Client: My target is MOK protein kinase: MKNYKAIGKIGEGTFSEVMKMQSLRDGNYYACKQMKQRFESIEQVNNLREIQALRRLNPHPNILMLHEVVFDRKSGSLALICELMDMNIYELIRGRRYPLSEKKIMHYMYQLCKSLDHIHRNGIFHRDVKPENILIKVVKNGLFNKCHQHN

The starting nanobody is: QVQLQESGGGLVQPGGSLRLSCAASGFTVSDYNMSWVRQAPGEGREWVSSIFIVGNTTYYDDSVKGRFTIARDNVKNTLYLLMDSLKSDDTAVYYCTTLVDGTGGVPLRMVWGQGTQVTVSS

This is the structural model for those sequences.
């Protein structure tokens, strides 16, 4: 990617690979969701459900923020440059010696409810609420989670 | 050409007020979801507030609820952030931002202004 420096792989799913990237323009770090499918045209990309959902839902504190879409017309490569999160909720709970406190659980559930409320108010029904789609970022006053719109 | 230009920052005492402006060109502010984002020195970007076209709905980070108000003026094509009861923790560069179509027909790109400095100091 022309304006980004690859730092390392941070995840992989059935339809995409996620890389940590540093912007050469602003020095900030981003998550690059590289789609495995190739696309024939900008029109096909614009009609993707995920692209349409990102347009309708962003920006919102409990929805993963999109920085830009990168499409290479020659190769058909599509990547979504999103804000970098520290982990998903599955990774947060995996390998813990002790369970999350009740206070932290209630905090995450409150944030999740805020994201679902926003999604529903904008006419979108999220059918794949699972730990992998609940992303966590460490902020000044605790942990902050965002729901990634999938499909 | 889409451009965003922030203004209205400055030095203010704790408890004071400021109004930030974001003048937009190349698009109509009422047609896009728009946000304020801030960044303090040595820290990452922190979302502050958004206004959405659906229902003209406003959203605020918990740290600014009840103190900040996001609004837009469609006649002046300008987004505002009204900041009351300012605290030292509000010191940051404030940016307005929106998602727009990119050059050459690329679907989405986040556009940022240059930012305006807000300093809250006694």
């Amino acid at each position: 990617m022309k304006n980004y420096k690859a730092i390392g792989k941070i995840g992989e799913g059935t339809f995409s690979e996620v890389m940590k990237m540093q912007s050469l323009r602003d020095g900030n770090y981003y998550a690059c969701k590289q789609m495995k499918q190739r696309f024939e045209s900008i029109e096909q990309v614009n009609n993707l459900r995920e692209i349409q959902a990102l347009r309708r839902l962003n920006p919102h504190p409990n929805i993963l923020m999109l920085h830009e879409v990168v499409f290479d017309r020659k190769s058909g490569s599509l990547a979504l440059i999103c804000e970098l999160m520290d982990m998903n909720i599955y990774e947060l709970i995996r390998g813990r010696r002790y369970p999350l406190s009740e206070k932290k659980i209630m905090h995450y559930m409150y944030q999740l409810c805020k994201s679902l409320d926003h999604i529903h108010r904008n006419g979108i029904f999220h059918r794949d609420v699972k730990p992998e789609n609940i992303l966590i970022k460490v902020v000044k006053n605790g942990l902050f989670n965002k729901c990634h719109q999938h499909n | 050409q889409v451009q965003l230009q922030e203004s209205g920052g400055g030095l203010v005492q704790p408890g004071g007020s400021l109004r930030l402006s974001c003048a937009a060109s190349g698009f109509t502010v009422s047609d896009y979801n728009m946000s304020w984002v801030r960044q303090a020195p040595g820290e990452g970007r922190e979302w502050v507030s958004s206004i959405f076209i659906v229902g003209n709905t406003t959203y605020y980070d918990d740290s600014v609820k009840g103190r900040f108000t996001i609004a837009r003026d469609n006649v002046k094509n300008t987004l505002y952030l009204l900041m009351d009861s300012l605290k030292s923790d509000d010191t940051a560069v404030y940016y307005c931002t929106t998602l727009v179509d990119g050059t050459g027909g690329v679907p989405l790109r986040m556009v940022w202004g240059q930012g305006t400095q807000v300093t809250v100091s006694s």

How does it sit on the target?

Consultant: All structures and binding changes here are computational predictions, not observations. Numbering runs sequentially along each chain, without an antibody scheme.

CDR1 and CDR2 gather around the target's N58 to P61 loop. The binder's N33 and S50 hydrogen-bond to its backbone, while S35, F52, Y59 and framework W47 rest against it. F52 and Y59 also reach H118 on a target helix. In CDR3, L108 and M110 pair backbone to backbone with V69 and H67 of a target strand, and D101 forms a salt bridge with target R55.

Client: What does the first round, S50R+Y59W in CDR2, do?

Consultant: Predicted affinity falls sharply. Binder S50 originally bonds to the backbone of target P59, and binder Y59 lies against target H60 and H118, hydrogen-bonding to the latter. Both replacements are larger and may crowd the site, but the variant has no reliable pose, and neither mutation can be blamed alone.

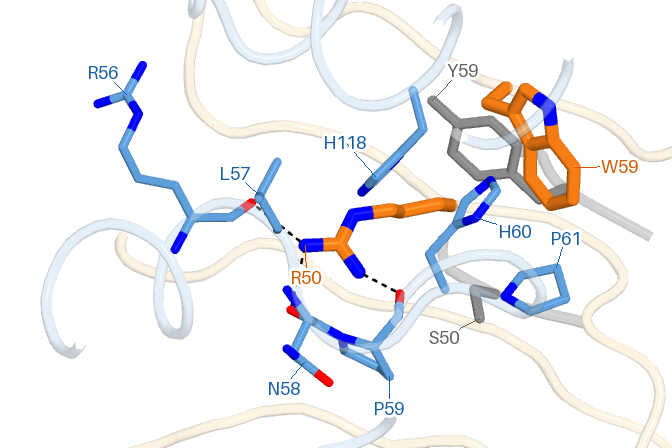
S50R+Y59W near target P59, H60 and H118, with old side chains gray, new ones orange and target residues blue. In every panel, a dashed line is a polar contact in that particular model; a bond that most other predictions lack is treated as absent in the text.

Client: And T28S+I53T, in CDR1 and CDR2?

Consultant: Predicted affinity is essentially unchanged. Neither position keeps a lasting contact with the target before or after, which probably explains why smaller side chains are tolerated. Binder N33 adds a hydrogen bond to the backbone of target R55, without evident benefit. The starting sequence remains the working design.

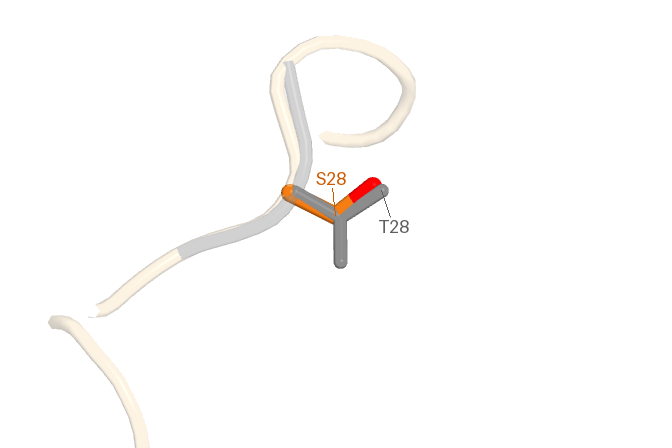
T28S, with the old binder laid onto the new pose and no target residue near enough to draw.

Client: What about F52G+M110P?

Consultant: This pair is strongly disfavored by the calculation. Binder F52 normally covers target L57 through H60 and H118, a surface glycine cannot supply. Binder M110 rests on target M65 and H67, and proline, lacking an amide hydrogen, could disrupt its backbone pairing. Either loss might matter, but the variant cannot be placed with confidence.

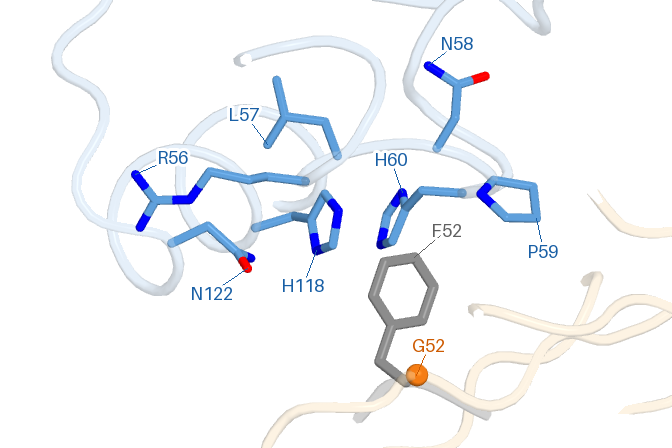
F52G beside target L57, N58, P59, H60 and H118.

Client: How does V54I in CDR2 fare?

Consultant: It performs about the same in silico and is not kept. Valine only grazes target R121 and N122, whereas the slightly longer isoleucine settles against N122. That small contact with a polar side chain seems to add little.

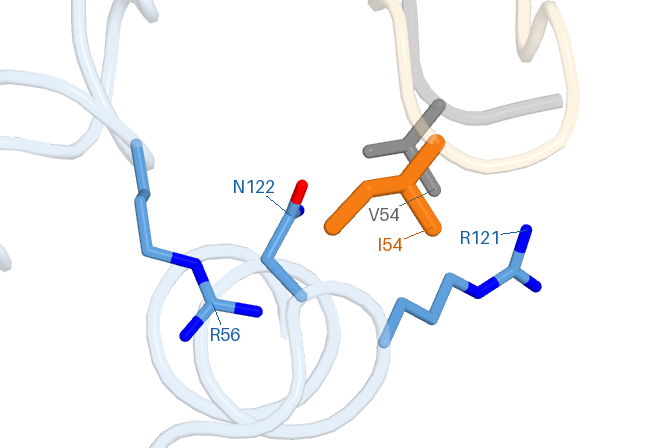
V54I near target R56, R121 and N122.

Client: And V54Y+L108H?

Consultant: That is expected to be a much weaker binder, and no dependable pose emerges. Binder L108 normally lies against target R55 and L66, where the more polar histidine may be a poor substitute. Tyrosine also adds bulk where V54 had only a glancing contact, so the cause stays uncertain.

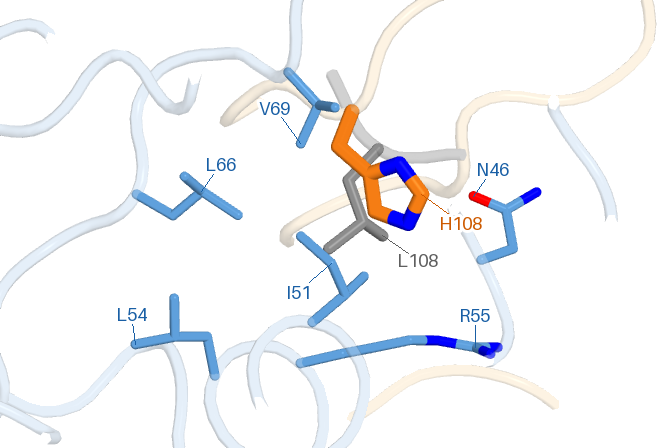
L108H among target L54, R55, L66 and V69.

Client: What comes of N33D+S50R?

Consultant: Predicted affinity is far lower. These small, neutral binder residues originally hydrogen-bond to the backbone of target N58 and P59. Aspartate lacks asparagine's side-chain donor, and arginine needs much more room than serine. Both are plausible problems, though there is no trustworthy pose to confirm them.

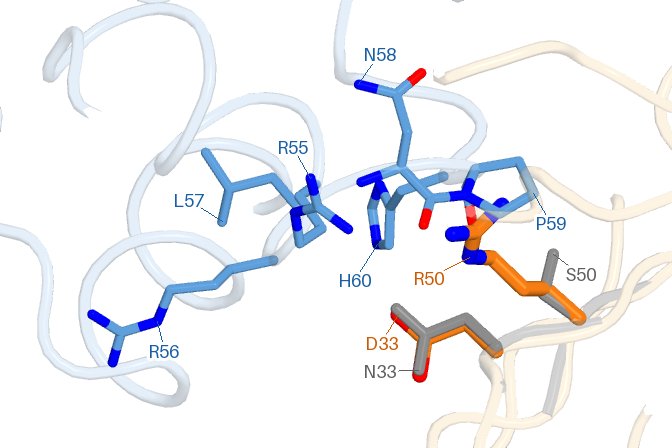
N33D+S50R, with the variant laid onto the earlier design's pose, near target N58 and P59.

Client: What does G104D in CDR3 change?

Consultant: The calculation shows no real preference, so glycine stays. It has no stable target contact, and aspartate merely brushes target R73. An opposite charge nearby does not guarantee a salt bridge.

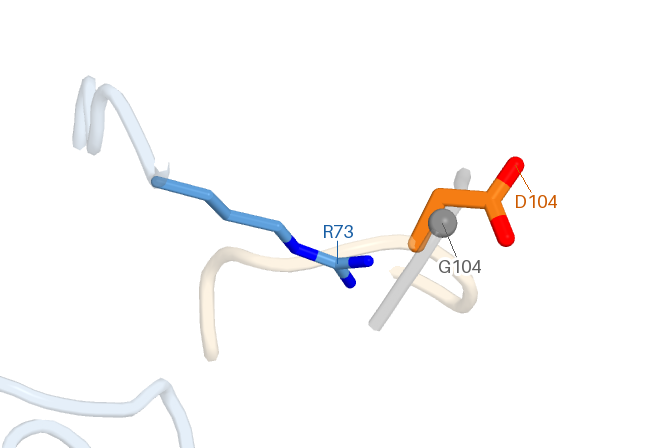
G104D beside target R73.

Client: And L99W, also in CDR3?

Consultant: It underperforms badly in silico. Binder L99 fits against target N58 and L66, while the tryptophan variant finds no convincing pose. This mutation stands alone, so the loss belongs to it, probably because the double ring is too large for the space.

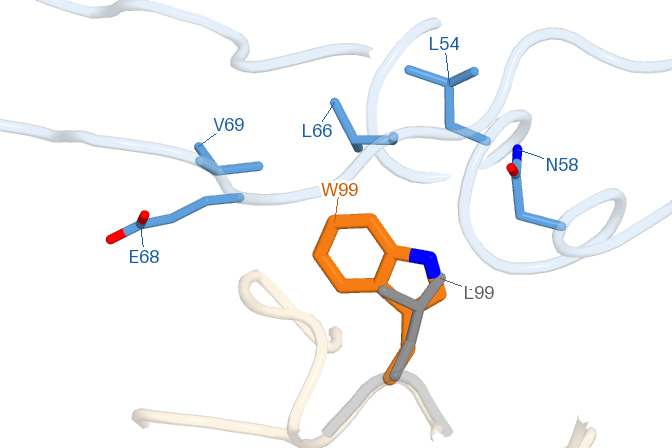
L99W near target L54, N58 and L66.

Client: How about G105E+P107L in the same loop?

Consultant: Predicted affinity rises, and this becomes the working design. Binder G105 only skimmed target I42 and R73, but E105 rests on target V70 and pairs with the backbone of F71. Binder L107 keeps proline's contact with target V69, adds a backbone hydrogen bond to it, and reaches target I42.

CDR3 thus pairs with more of the strand and covers more nonpolar surface, a likely source of the shared gain. Elsewhere, binder S35 and D62 gain hydrogen bonds to target P59 and Y110, respectively.

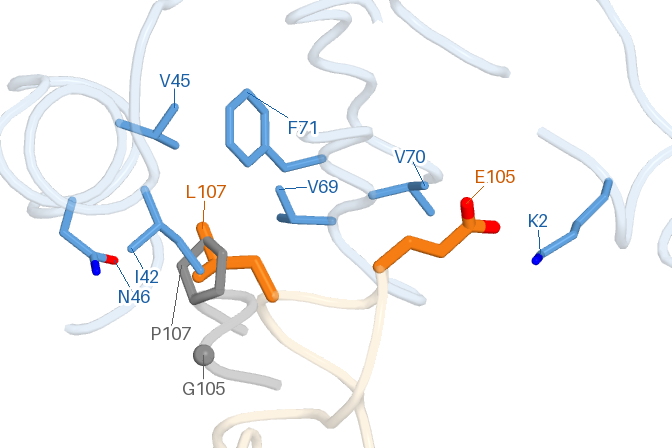
G105E+P107L alongside target I42, V69, V70 and F71.

Client: From there, what does E105D do?

Consultant: Predicted affinity holds about level, and E105 stays. The shorter aspartate loses the contact with target V70 and sits near the like charge of target D72, but retains the backbone bond to F71. That bond may matter more than the acid's length.

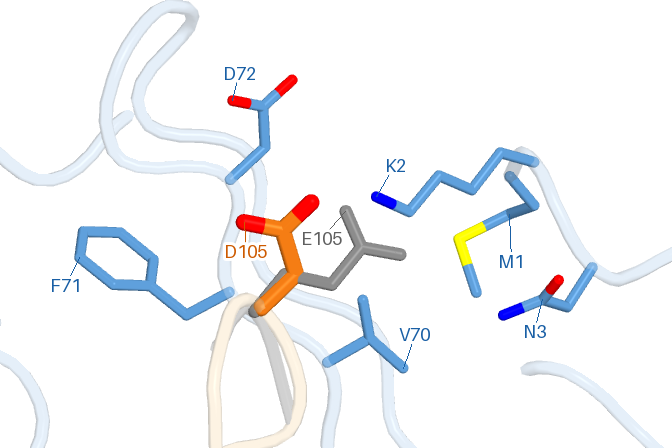
E105D near target V70, F71 and D72.

Client: What happens with F52Y+Y59H in CDR2?

Consultant: The pair is favored by the calculation and joins the working design. Binder Y52 lies against target H60 and H118 and hydrogen-bonds to the backbone of P59, where phenylalanine offered only packing. The smaller binder H59 has just a light touch on H60 and H118, and binder S35 and S50 lose their bonds to target P59. Tyrosine's hydroxyl may take over their role, although the two mutations are not tested separately.

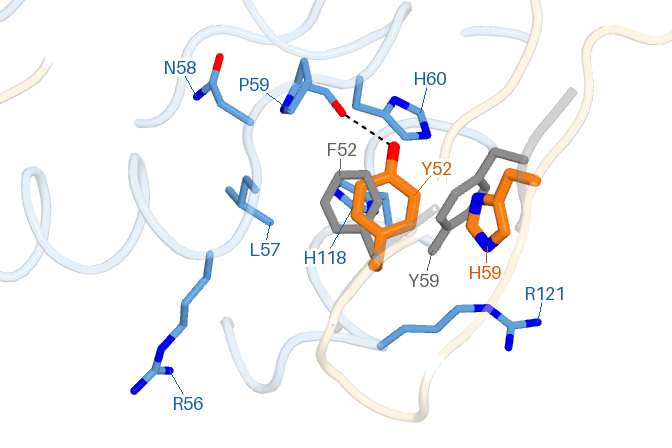
F52Y+Y59H around target P59, H60 and H118.

Client: And E105W?

Consultant: Predicted affinity is lower. Tryptophan keeps glutamate's backbone bond to target F71 and spreads across target K2, V70 and D72. However, the nanobody shifts, and its Y52 loses both the bond to target P59 and the contact with H60. Extra local packing appears to cost a better fit elsewhere.

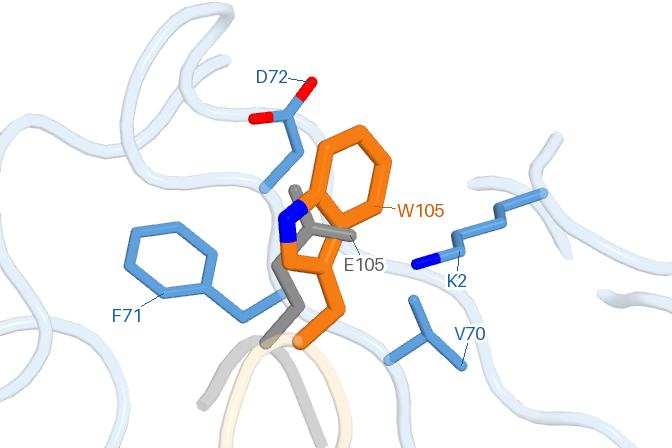
E105W with target K2, V70, F71 and D72.

Client: How does Y52L+L108F compare?

Consultant: It is expected to be a far weaker binder. Binder F108 retains leucine's contacts and adds target I51. Binder L52, however, gives up tyrosine's hold on target P59, H60 and H118, scarcely reaching N122, and binder N33 loses its backbone bonds to the target. This suggests trouble at position 52 without clearing F108.

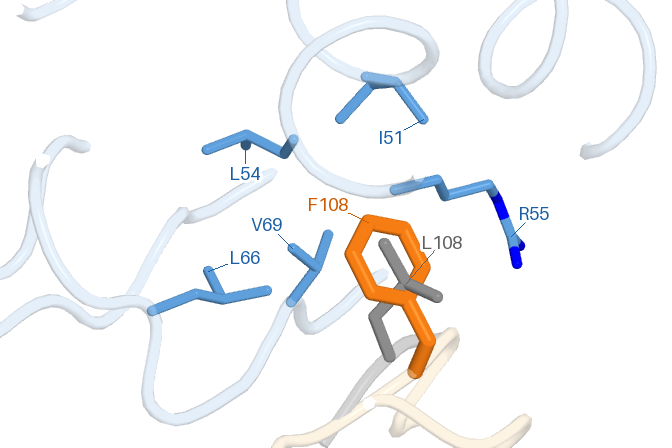
L108F among target I51, R55, L66 and V69.

Client: What about S35G+L108D?

Consultant: It underperforms the working design in silico. Binder D108 forms a salt bridge with target R55, but binder D101 loses its own, and leucine's contact with target L66 disappears. Glycine at binder position 35 also loosens the contact with target P59. The variant seems to exchange one salt bridge for another while giving up useful packing.

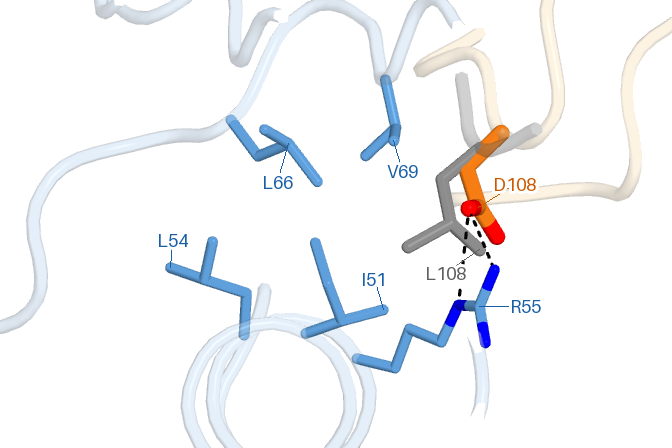
L108D beside target R55, L66 and V69.

Client: And N33E+V106N, in CDR1 and CDR3?

Consultant: Predicted affinity falls steeply. In the working design, N33 bonds to the backbone of target R56 and N58, and V106 leans on target E68. Glutamate is longer than asparagine and cannot donate the same bonds, while V106N removes a nonpolar side chain. Without a reliable pose, either explanation is tentative.

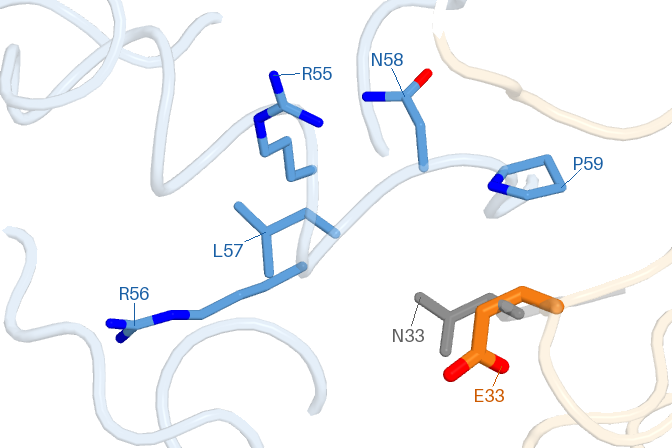
N33E near target R55, R56 and N58.

Client: What does N33S+S50R give?

Consultant: The calculation strongly disfavors it. Binder S33 makes no lasting contact, and R50 takes over asparagine's bonds to target R56 and N58. The pose moves, and binder Y52 lets go of target P59 and H60. Every round containing S50R does poorly, which suggests a crowded site, but it always has a companion mutation.

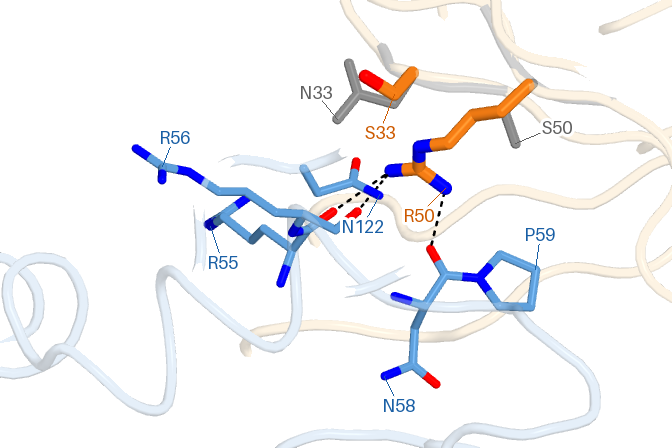
N33S+S50R, with the old binder laid onto the new pose, near target R56, N58 and P59.

Client: How does M110W in CDR3 fare?

Consultant: Predicted affinity is higher, and the mutation is carried forward. Like methionine, tryptophan contacts target N58, P59 and H67. It also covers target M65 and hydrogen-bonds to the backbone of L66, although the backbone pairing with H67 is lost. Binder W47 now meets target P59 and M65. The broad ring probably fills the junction between the target's loop and strand more fully.

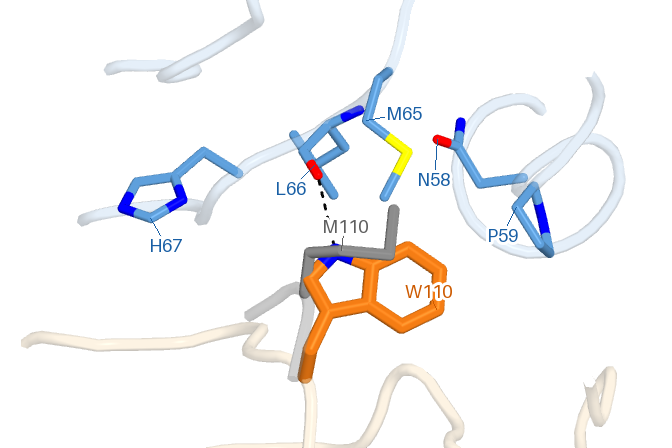
M110W against target N58, P59, M65, L66 and H67.

Client: And L107M+W110V?

Consultant: This is expected to be a weaker binder. Binder M107 keeps leucine's contacts and adds target N46 and F71. Binder V110 touches target L66 and restores backbone pairing with H67, but loses tryptophan's wide coverage. The pose shifts, and binder N33 and Y52 lose their bonds to target N58 and P59. The smaller residue at 110 is a plausible cause, though it is not isolated.

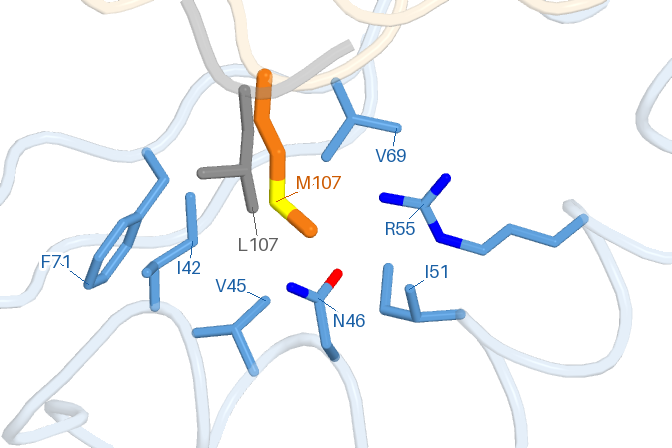
L107M among target I42, V45, N46, V69 and F71.

Client: Which design comes out best overall?

Consultant: The one carrying F52Y+Y59H+G105E+P107L+M110W. Its predicted affinity is far higher than the start's, and its interface is modelled with confidence.

Its sequence is: QVQLQESGGGLVQPGGSLRLSCAASGFTVSDYNMSWVRQAPGEGREWVSSIYIVGNTTHYDDSVKGRFTIARDNVKNTLYLLMDSLKSDDTAVYYCTTLVDGTGEVLLRWVWGQGTQVTVSS

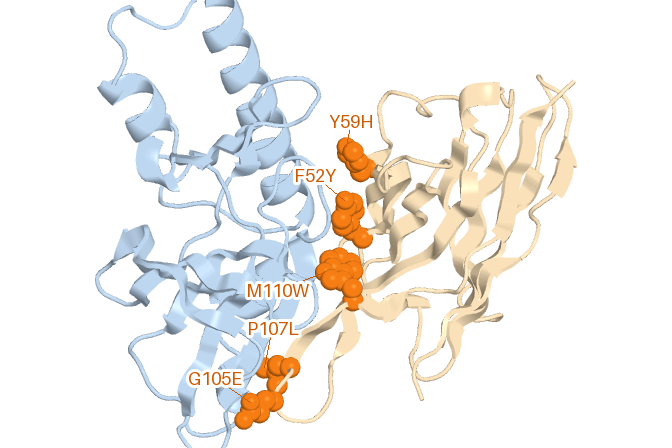
The final complex, with the target pale blue, the binder pale orange and side chains that differ from the start as orange spheres.

Client: What does this target want from a binder?

Consultant: The predictions favor a CDR3 that pairs with the target strand at V69 and F71, using binder positions 105, 107 and 108. Leucines at 107 and 108 cover the neighboring nonpolar surface, and either acid serves at 105. Binder L99 supplies a modest hydrophobic side chain against target L66, while D101 meets target R55.

Around the target's P59 loop, they favor a broad aromatic at binder position 110 and tyrosine at 52 together with histidine at 59. The best design also retains N33 as a neutral hydrogen-bond donor and a small serine at 50.

They argue against tryptophan at binder positions 99 and 105. Less certainly, since the evidence comes from paired mutations, they discourage arginine at 50, acids at 33, polar residues at 108, and losing the ring at 52. Above all, they favor adding contacts only when the existing hold on the target's loop survives.